Interviewer: The target is a DUF4258 domain-containing protein.
Target sequence: MRIQFSRHAEFQMKLRDVSKEIVRTVVRKSEKTTHRDDRTIVAQKKVRWHARDVLCRVIYKKIDKNTIRIITTYITTKIDKYSL
Starting antibody, heavy and light variable domains, each chain numbered sequentially: VH: EVQLVESGGGLVQPGGSLRLSCAASGFSVEFNFMHWVRQAPGKGLEWVAVVLSIAEQTNYADSVKGRFTISADTSKNTAYLQMNSLRAEDTAVYYCSRIYWDSDTGLDYWGQGTLVTVSS VL: DIQMTQSPSSLSASVGDRVTITCRASQDISNYLAWYQQKPGKAPKLLIYSASTLQSGVPSRFSGSRSGTDFTLTISSLQPEDFATYYCQQDYESPLSFTFGQGTKVEIK

Here is the predicted structure of the unmutated complex.
């Protein structure tokens, strides 16, 4: 599976110091996924970020059977909000 | 086909409030960057606000921060601009526009605009 | 804070003239610059994105170029429908922040 990054995703990752490695881990080893439609997915995983336990949420689209493209990502401390 | 239709403009007194709507068709508001851009009479274009609602990401021009709130209702495929504490300098035509989530094209579709007049 | 300085603020030209409008960014923005056309009472229309790529449906007489932080919109042979105001816009900071130039009004001579 190929993981591509939109320009916006790369900008947000740089701004928030979120590595491509973290994003790939969230996509490949997500703890929860939510399908917003047939091609749009929100994946999330608890990660260690700047010595804190946070939830990393990654929003992506399926481009084809072997390719996804990251729309954006963000970090939140509101773990309980998204755990259900 | 992509369409954007603004509504909600009108005459309001300073300190008042208005809510603008941008009804979209031909694409999903949820997955795309929805923008408001305004133009005071006889003046240039000024970017106002953006939302990417799927990621709960927003940003505002310094001139409106704290007074304006951009949002979207994905079930109605509509973006909103809630304008509070309006001032005379907020008088403008307000345009809704978008950036496609995976595009580097800039603001490719625009609505017709809605006029907001802030006057005593 | 990226500032876009557009010049000239206005110009007069005749049908058939070659028209050049310049936009300077206050810092390097790569090729992340768009050009818009606006006629009175109408919404802006996207002409060029990524400094030099023509939007679909835009006549080939429009072209864009970049030299460092200087960007140029050229109309090779001005037509009657091209009398309008033109804006440049940086989108280097991705879709979460934008800056427009002040505009260039192209008038009939």
């Amino acid at each position: 599976m190929r993981i591509q990054f939109s320009r916006h995703a790369e900008f947000q990752m740089k701004l928030r110091d979120v590595s491509k490695e973290i994003v790939r881990t969230v996509v490949r080893k997500s703890e929860k996924t939510t399908h917003r439609d047939d091609r749009t997915i929100v994946a999330q995983k608890k990660v260690r970020w700047h010595a804190r336990d946070v939830l990393c949420r990654v929003i992506y689209k399926k481009i084809d059977k072997n390719t996804i493209r990251i729309i954006t990502t963000y970090i939140t401390t509101k773990i309980d909000k998204y755990s259900l | 086909e992509v369409q954007l239709v603004e509504s909600g403009g009108g005459l309001v007194q300073p300190g008042g409030s208005l809510r603008l709507s941008c009804a979209a068709s031909g694409f999903s508001v949820e997955f795309n960057f929805m923008h408001w851009v305004r133009q005071a009479p006889g003046k240039g274009l000024e970017w106002v606000a953006v939302v990417l609602s799927i990621a709960e990401q927003t940003n505002y021009a310094d001139s409106v921060k704290g007074r304006f709130t951009i949002s979207a209702d994905t079930s109605k495929n509509t973006a909103y601009l809630q304008m509070n504490s309006l001032r005379a300098e907020d008088t403008a035509v307000y345009y809704c526009s978008r950036i496609y989530w995976d595009s580097d094209t800039g603001l490719d579709y625009w609505g017709q605009g809605t006029l907001v007049t802030v006057s005593s | 804070d990226i500032q876009m300085t557009q010049s000239p603020s206005s110009l007069s030209a005749s049908v058939g003239d070659r028209v050049t409008i310049t936009c300077r960014a206050s810092q390097d923005i790569s090729n992340y610059l768009a050009w818009y056309q606006q006629k009175p009472g109408k919404a802006p229309k996207l002409l060029i994105y990524s400094a030099s790529t023509l939007q679909s449906g835009v006549p080939s007489r429009f072209s864009g170029s970049r030299s460092g932080t200087d960007f140029t919109l050229t109309i090779s042979s001005l037509q009657p429908e091209d009398f309008a105001t033109y804006y440049c816009q940086q989108d280097y900071e991705s879709p979460l922040s934008f800056t427009f130039g002040q505009g260039t009004k192209v008038e009939i001579k």
Both the structures and the outcomes discussed here are computed: a model judges how well each interface holds together, and no binding has been measured. The first step pairs light Y32Q, in CDR-L1, with light S94H, in CDR-L3. How does it fare?

Designer: Predicted affinity is about unchanged, so the starting design remains the running best. Light Y32 packs against the target's R7; Q32 keeps that contact and adds a hydrogen bond to R7. Light S94 hydrogen-bonds to the target's H8 and packs on F11, whereas H94 only grazes R7, H8 and F11. A polar gain at one position may offset a loss at the other.

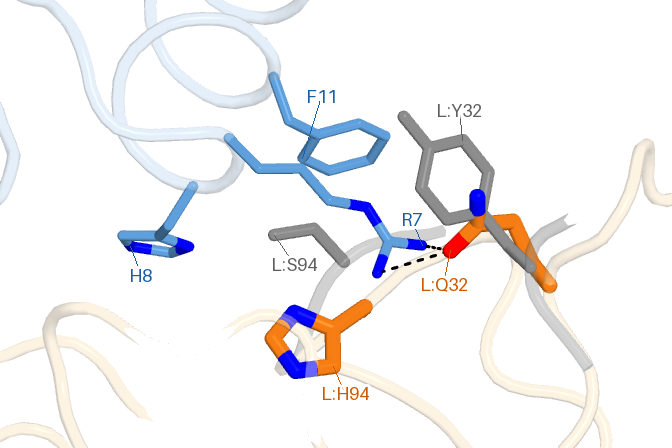
Light Y32Q and S94H near target residues R7, H8 and F11, with the old side chains in gray, the new ones in orange and the target in blue. Throughout, dashed lines are the polar contacts of just the one model drawn; some don't hold up in repeat predictions, and the text doesn't count them.

Interviewer: Next come heavy F31M, in CDR-H1, and light L96A, in CDR-L3. What happens?

Designer: The pair is predicted to bind more weakly, and it is not carried forward. In the running best, heavy F31 lies over the target's R36, D37 and T40, while light L96 packs on H8. The new side chains are not placed confidently, so their contacts can't be read. Alanine is much smaller than leucine, and methionine lacks phenylalanine's flat ring, so lost packing is a plausible cause, though the two effects can't be separated.

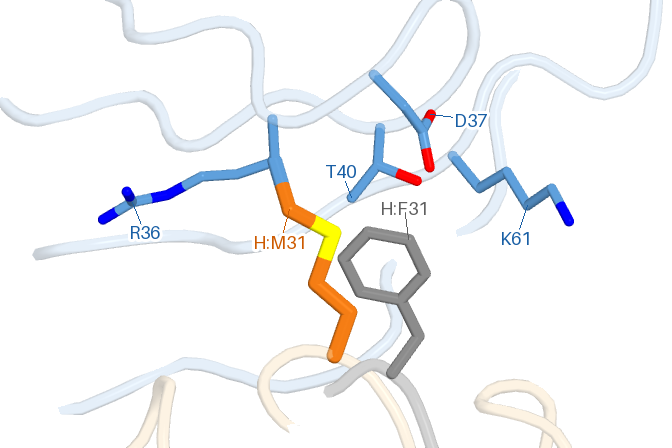
Heavy F31M beside target residues R36, D37, T40 and K61.

Interviewer: Then heavy D102W, in CDR-H3, together with light D91Q, in CDR-L3?

Designer: That comes out far behind in the prediction, and the running best stands. Both original residues are acidic and face arginines: heavy D102 forms a salt bridge with the target's R69, and light D91 forms one with R7, plus a hydrogen bond from its backbone. Neither tryptophan nor glutamine carries a negative charge, so both salt bridges are presumably lost. The new poses are too uncertain to say more.

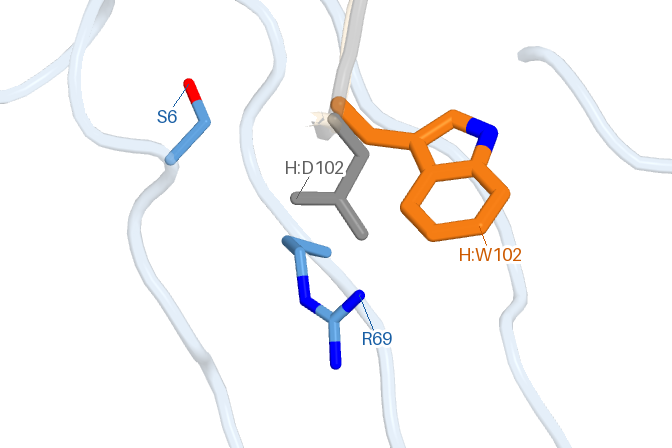
Heavy D102W near target residues S6 and R69, with the variant laid onto the earlier design's pose.

Interviewer: The following step stays in CDR-L3, with light D91G and Y92F. Does it help?

Designer: It is predicted to impair binding, plainly though not drastically, so neither substitution is kept. G91 has no side chain to pair with the target's R7, which probably costs something. Y92F is harder to read: Y92 reaches R7 through its backbone, which phenylalanine also has, so the contacts don't show what losing the hydroxyl does. The new loop is not confidently placed.

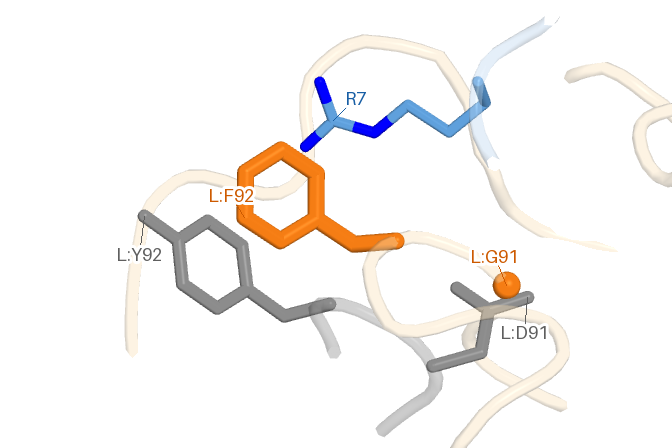
Light D91G and Y92F beside target residue R7.

Interviewer: Y92F comes back, now with light Y32E in CDR-L1. What is the outcome?

Designer: A large predicted loss, and the design is set aside. Light Y32 packs on the target's R7. A glutamate there could in principle attract the arginine, yet no confident pose shows it doing so. The contacts don't explain the size of the drop, nor which substitution is responsible.

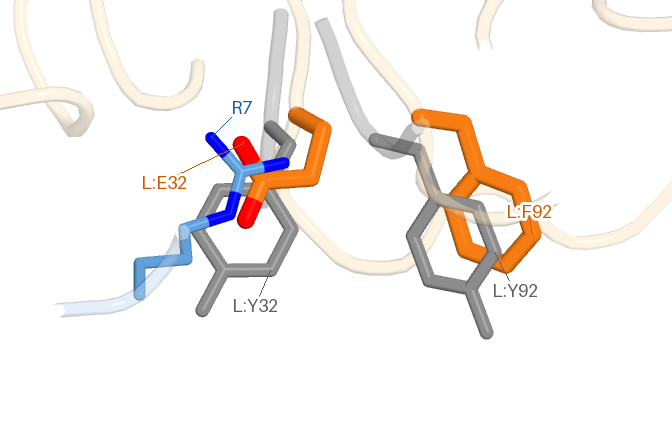
Light Y32E and Y92F near target residue R7, with the variant laid onto the earlier design's pose.

Interviewer: Back to the heavy chain: Q57I in CDR-H2 and D102Y in CDR-H3?

Designer: Predicted affinity is far lower, and the running best is unchanged. Heavy Q57 hydrogen-bonds to the target's H8 and T72, and isoleucine's side chain can't form such bonds. Heavy D102 pairs with R69, and tyrosine lacks the charge for that. Either loss could matter, but they arrive together and the new positions are uncertain.

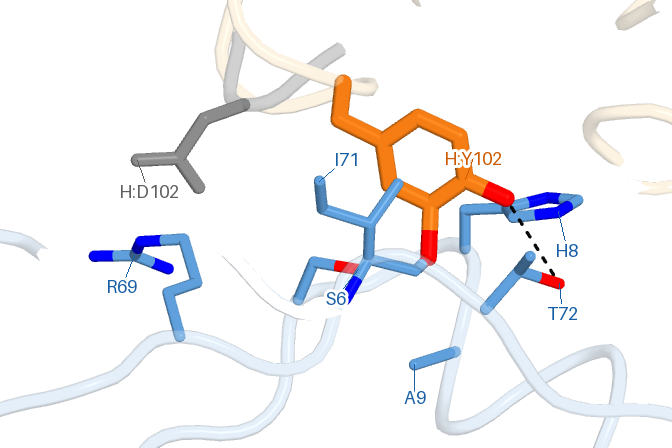
Heavy D102Y near target residues S6, H8, A9, R69, I71 and T72.

Interviewer: Now heavy W101F, in CDR-H3, with light F98G, at the end of CDR-L3.

Designer: This pair comes out far ahead in the prediction and becomes the new running best. Heavy W101 packs on the target's K61, I63, R69 and I71; F101 instead rests on T40 and I71. Nearby, heavy Y100 gains hydrogen bonds to D38 and K61, and heavy F31 also reaches D38. The smaller ring may let the loop settle closer. Light position 98 has no steady target contact before or after, so the contacts don't reveal what F98G contributes.

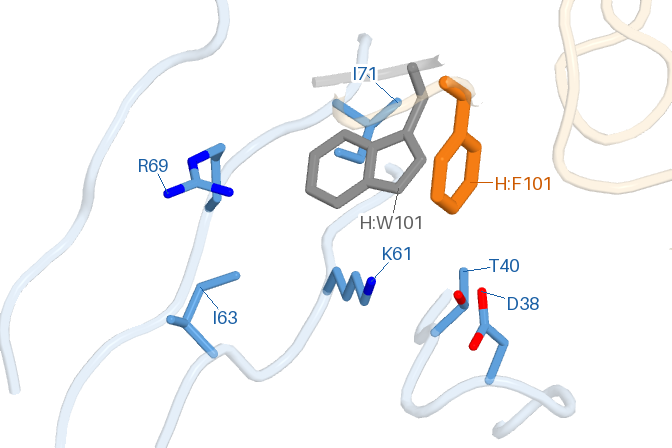
Heavy W101F among target residues D38, T40, K61, I63, R69 and I71.

Interviewer: On that new background, light D91Q and Y92E are tried. Better or worse?

Designer: Far worse in the prediction, so both are dropped. Q91 keeps the backbone hydrogen bond to the target's R7 but loses D91's salt bridge. E92 keeps its own backbone bond and adds a salt bridge to the same arginine. The charge pairing has in effect moved one residue along, which apparently does not compensate. Contacts from heavy F31 and Y100 to D38 also disappear.

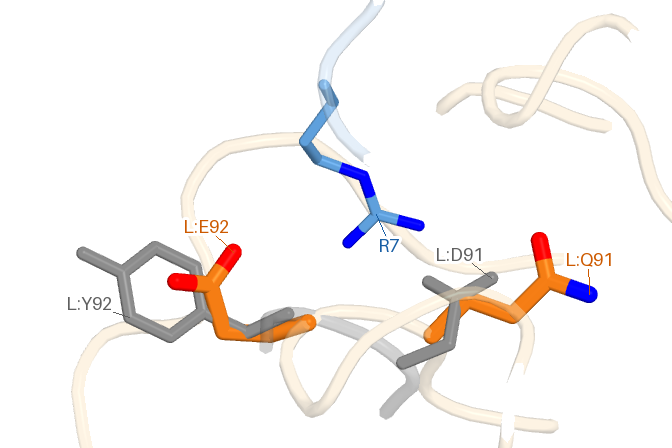
Light D91Q and Y92E around target residue R7.

Interviewer: And light E93Q with S97I, still in CDR-L3?

Designer: A plain predicted gain, and both substitutions are carried forward. Q93 packs on the target's F11 just as E93 does, without the negative charge. Light S97 has no steady contact, while I97 packs on F11. Greasy surface against an aromatic ring is a reasonable explanation, though the share owed to E93Q is unknown. The contacts to D38 are lost here too, so they don't seem essential.

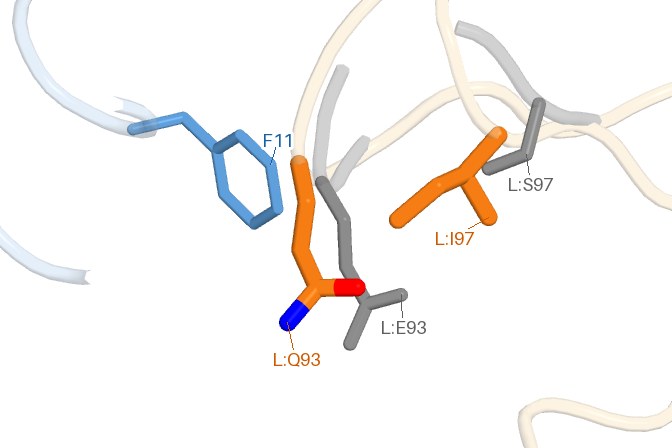
Light E93Q and S97I beside target residue F11.

Interviewer: The next step has heavy A55S, in CDR-H2, and F101W, which restores the original tryptophan in CDR-H3.

Designer: It is predicted to bind far more weakly, and F101 stays. W101 returns to the target's K61, R69 and I71 and leaves T40. S55 packs on Y74, which A55 only brushes. So both residues make respectable contacts, but heavy F31 loses D37, I54 loses R36, and E56 loses its hydrogen bond to Y82. The bulkier ring may push neighboring loops out of place, though A55S could share the blame.

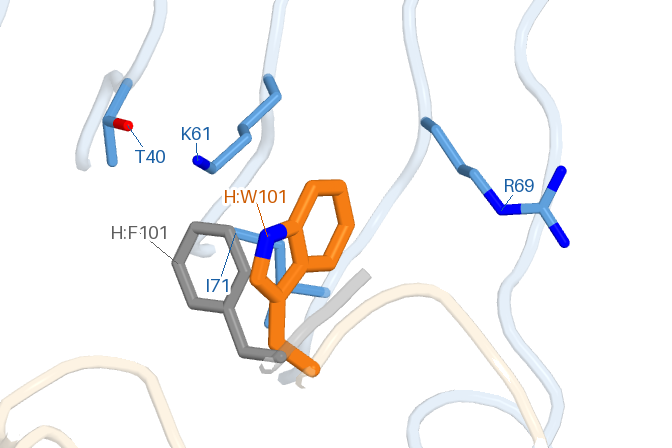
Heavy F101W near target residues T40, K61, R69 and I71.

Interviewer: What about heavy F101E, alongside light Q93E, which puts the original glutamate back?

Designer: Another large predicted loss; the running best holds. E101 forms salt bridges with the target's R39 and K61, but F101's packing on T40 and I71 goes, and heavy D102 loses its packing on K61 and I71. New charge pairs seem a poor trade for buried aromatic surface. Light E93 still packs on F11, so its contacts say little about its part.

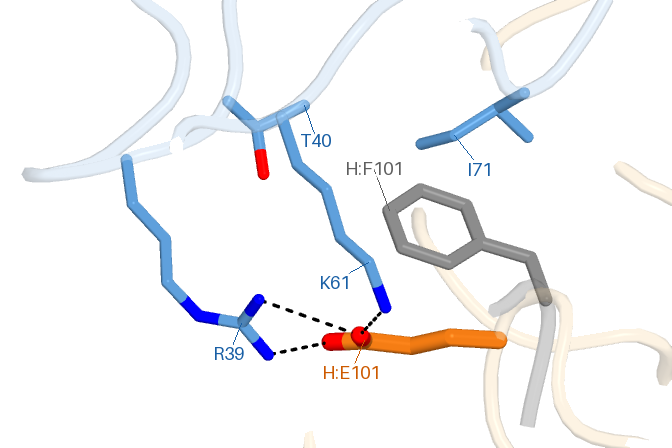
Heavy F101E near target residues R39, T40, K61 and I71.

Interviewer: Heavy E30K, in CDR-H1, and light S94G, in CDR-L3?

Designer: Binding is predicted to be severely impaired, and the step goes no further. Heavy E30 forms a salt bridge with the target's R36; a lysine would set positive against positive. Light S94 hydrogen-bonds to H8 and packs on H8 and F11, and glycine has no side chain for either. Charge repulsion is a likely contributor, but the poses are uncertain.

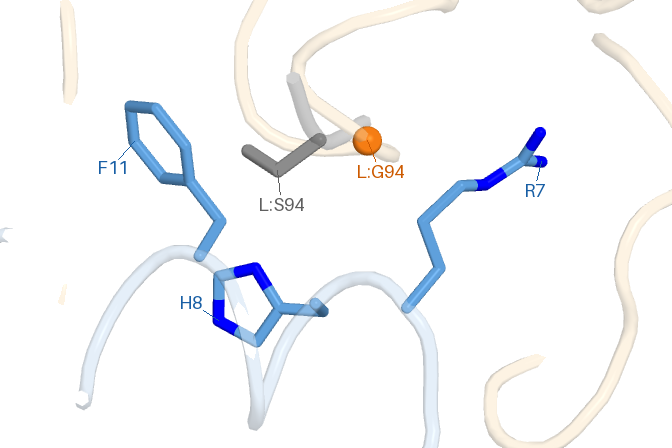
Light S94G near target residues R7, H8 and F11.

Interviewer: Then two light-chain substitutions, Y32P in CDR-L1 and S94I in CDR-L3.

Designer: Far behind in the prediction, so the running best stays. P32 just grazes the target's R7, where Y32 packs firmly. I94 can't replace serine's hydrogen bond to H8 and only skims F11. Light P95 picks up F11 and heavy F101 picks up K61, but heavy Y100 loses its hydrogen bond to K61. Lost contact on R7 and H8 fits the result.

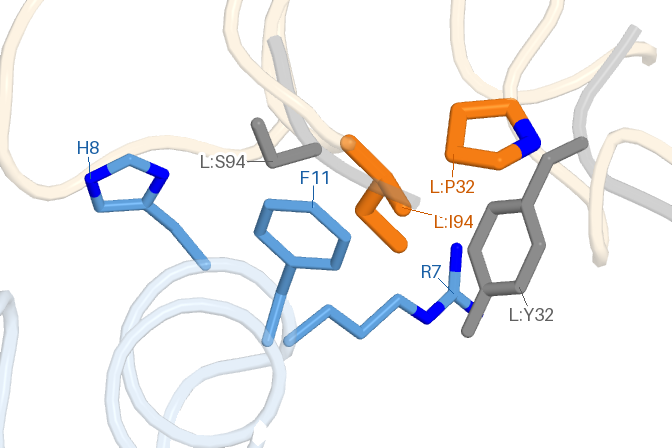
Light Y32P and S94I near target residues R7, H8 and F11.

Interviewer: Heavy A55P, in CDR-H2, with D102E, in CDR-H3, keeps the acid. Does that matter?

Designer: Not enough: predicted affinity falls sharply, and the pair is rejected. Heavy D102 makes salt bridges with the target's K61 and R69 and packs on both and on I71. Glutamate has the same charge on a longer side chain, so the fit may depend on length as well. Proline could equally have stiffened CDR-H2 badly, and without a confident pose the two can't be told apart.

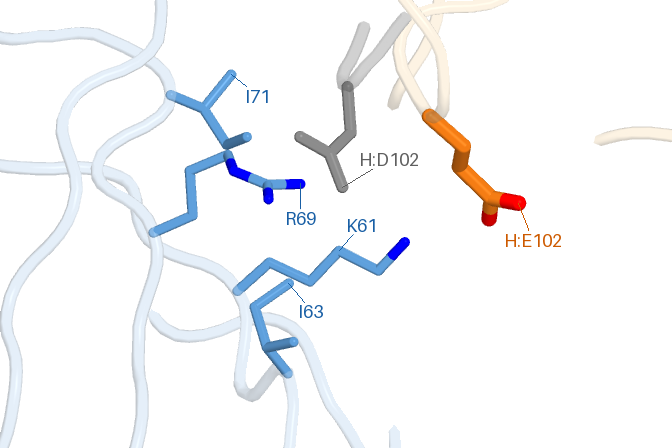
Heavy D102E near target residues K61, I63, R69 and I71, with the variant laid onto the earlier design's pose.

Interviewer: Heavy I54Y, in CDR-H2, and light P95Q, in CDR-L3?

Designer: The prediction again drops a long way, and neither is kept. Heavy I54 packs on the target's R36, V42 and I59, and light P95 packs on H8. Tyrosine is larger and more polar than isoleucine and may not fit the same space. Glutamine gives up proline's rigid, greasy surface. Neither new residue is confidently placed.

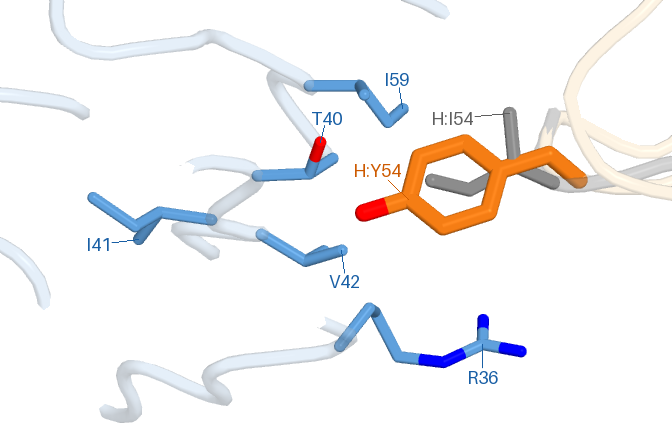
Heavy I54Y near target residues R36, T40, I41, V42 and I59.

Interviewer: Heavy E30R and light S94D come next.

Designer: They are predicted to bind far more weakly, leaving the running best in place. As with lysine, arginine at heavy 30 would face the target's R36 with like charge. Light D94 swaps a small neutral side chain for a charged one beside F11, which may suit that ring poorly. The pose is again unclear.

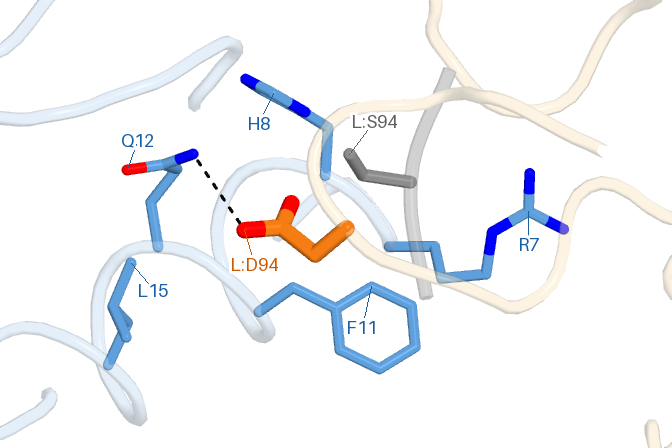
Light S94D near target residues R7, H8, F11, Q12 and L15.

Interviewer: And heavy F33D, in CDR-H1, with light S94I once more?

Designer: A large predicted loss, so nothing changes. Heavy F33 packs on the target's H8, and aspartate offers no aromatic surface to do the same. I94 again lacks serine's hydrogen-bonding group. No confident pose separates their effects.

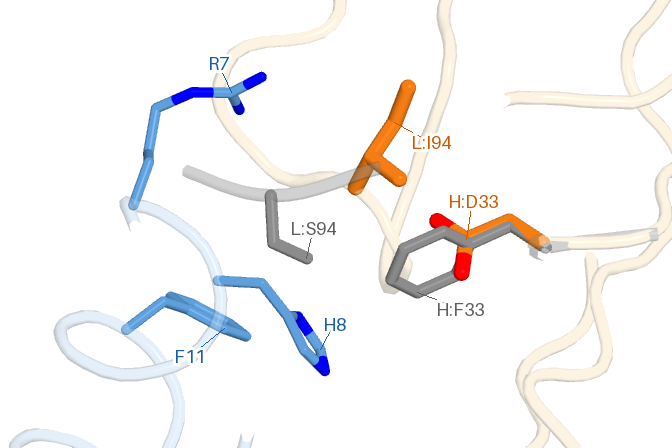
Heavy F33D and light S94I near target residues R7, H8 and F11, with the variant laid onto the earlier design's pose.

Interviewer: Which design ends up on top, then?

Designer: The one carrying heavy W101F with light F98G, E93Q and S97I. It is predicted to bind far more tightly than the start, with moderate confidence in its interface.
Final design: VH: EVQLVESGGGLVQPGGSLRLSCAASGFSVEFNFMHWVRQAPGKGLEWVAVVLSIAEQTNYADSVKGRFTISADTSKNTAYLQMNSLRAEDTAVYYCSRIYFDSDTGLDYWGQGTLVTVSS VL: DIQMTQSPSSLSASVGDRVTITCRASQDISNYLAWYQQKPGKAPKLLIYSASTLQSGVPSRFSGSRSGTDFTLTISSLQPEDFATYYCQQDYQSPLIGTFGQGTKVEIK

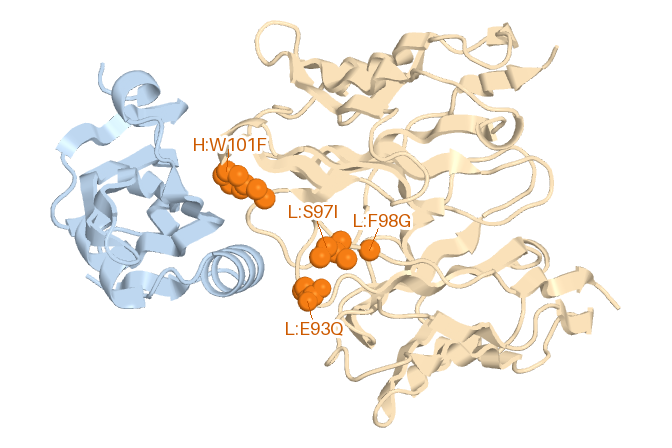
The whole final complex, with the target in pale blue, the binder in pale orange and the side chains that differ from the start as orange spheres.

Interviewer: So what does this target want from a binder?

Designer: The predictions favor acids facing its basic patches. Heavy E30 meets R36, heavy D102 meets K61 and R69, and light D91 meets R7. Steps that reverse the charge at heavy 30, or remove it at heavy 102 or light 91, all lose, and so does the longer acid at 102. Every one of those steps includes a second substitution, so the evidence is suggestive.

They also favor fitted greasy contacts: heavy F31 over R36, D37 and T40, heavy F33 and light P95 and L96 on H8, heavy I54 on V42 and I59, and light I97 on F11. At heavy 101, phenylalanine on T40 and I71 looks better than tryptophan or glutamate, though each comparison has a partner.

Small polar groups matter too. Heavy Q57 bonds to H8, Q12 and T72, and light S94 to H8. Histidine at light 94 is roughly neutral in its pairing, while glycine, isoleucine and aspartate all appear in losing ones. Light Y32 packs on R7; glutamine seems tolerable there, glutamate and proline less so. Light Y92 is best left alone, for reasons its contacts don't show.

What to avoid, then, is positive charge facing R36, bulk at heavy 101, and trading packing for new salt bridges, since added charge pairs at heavy 101 and light 92 don't rescue either design.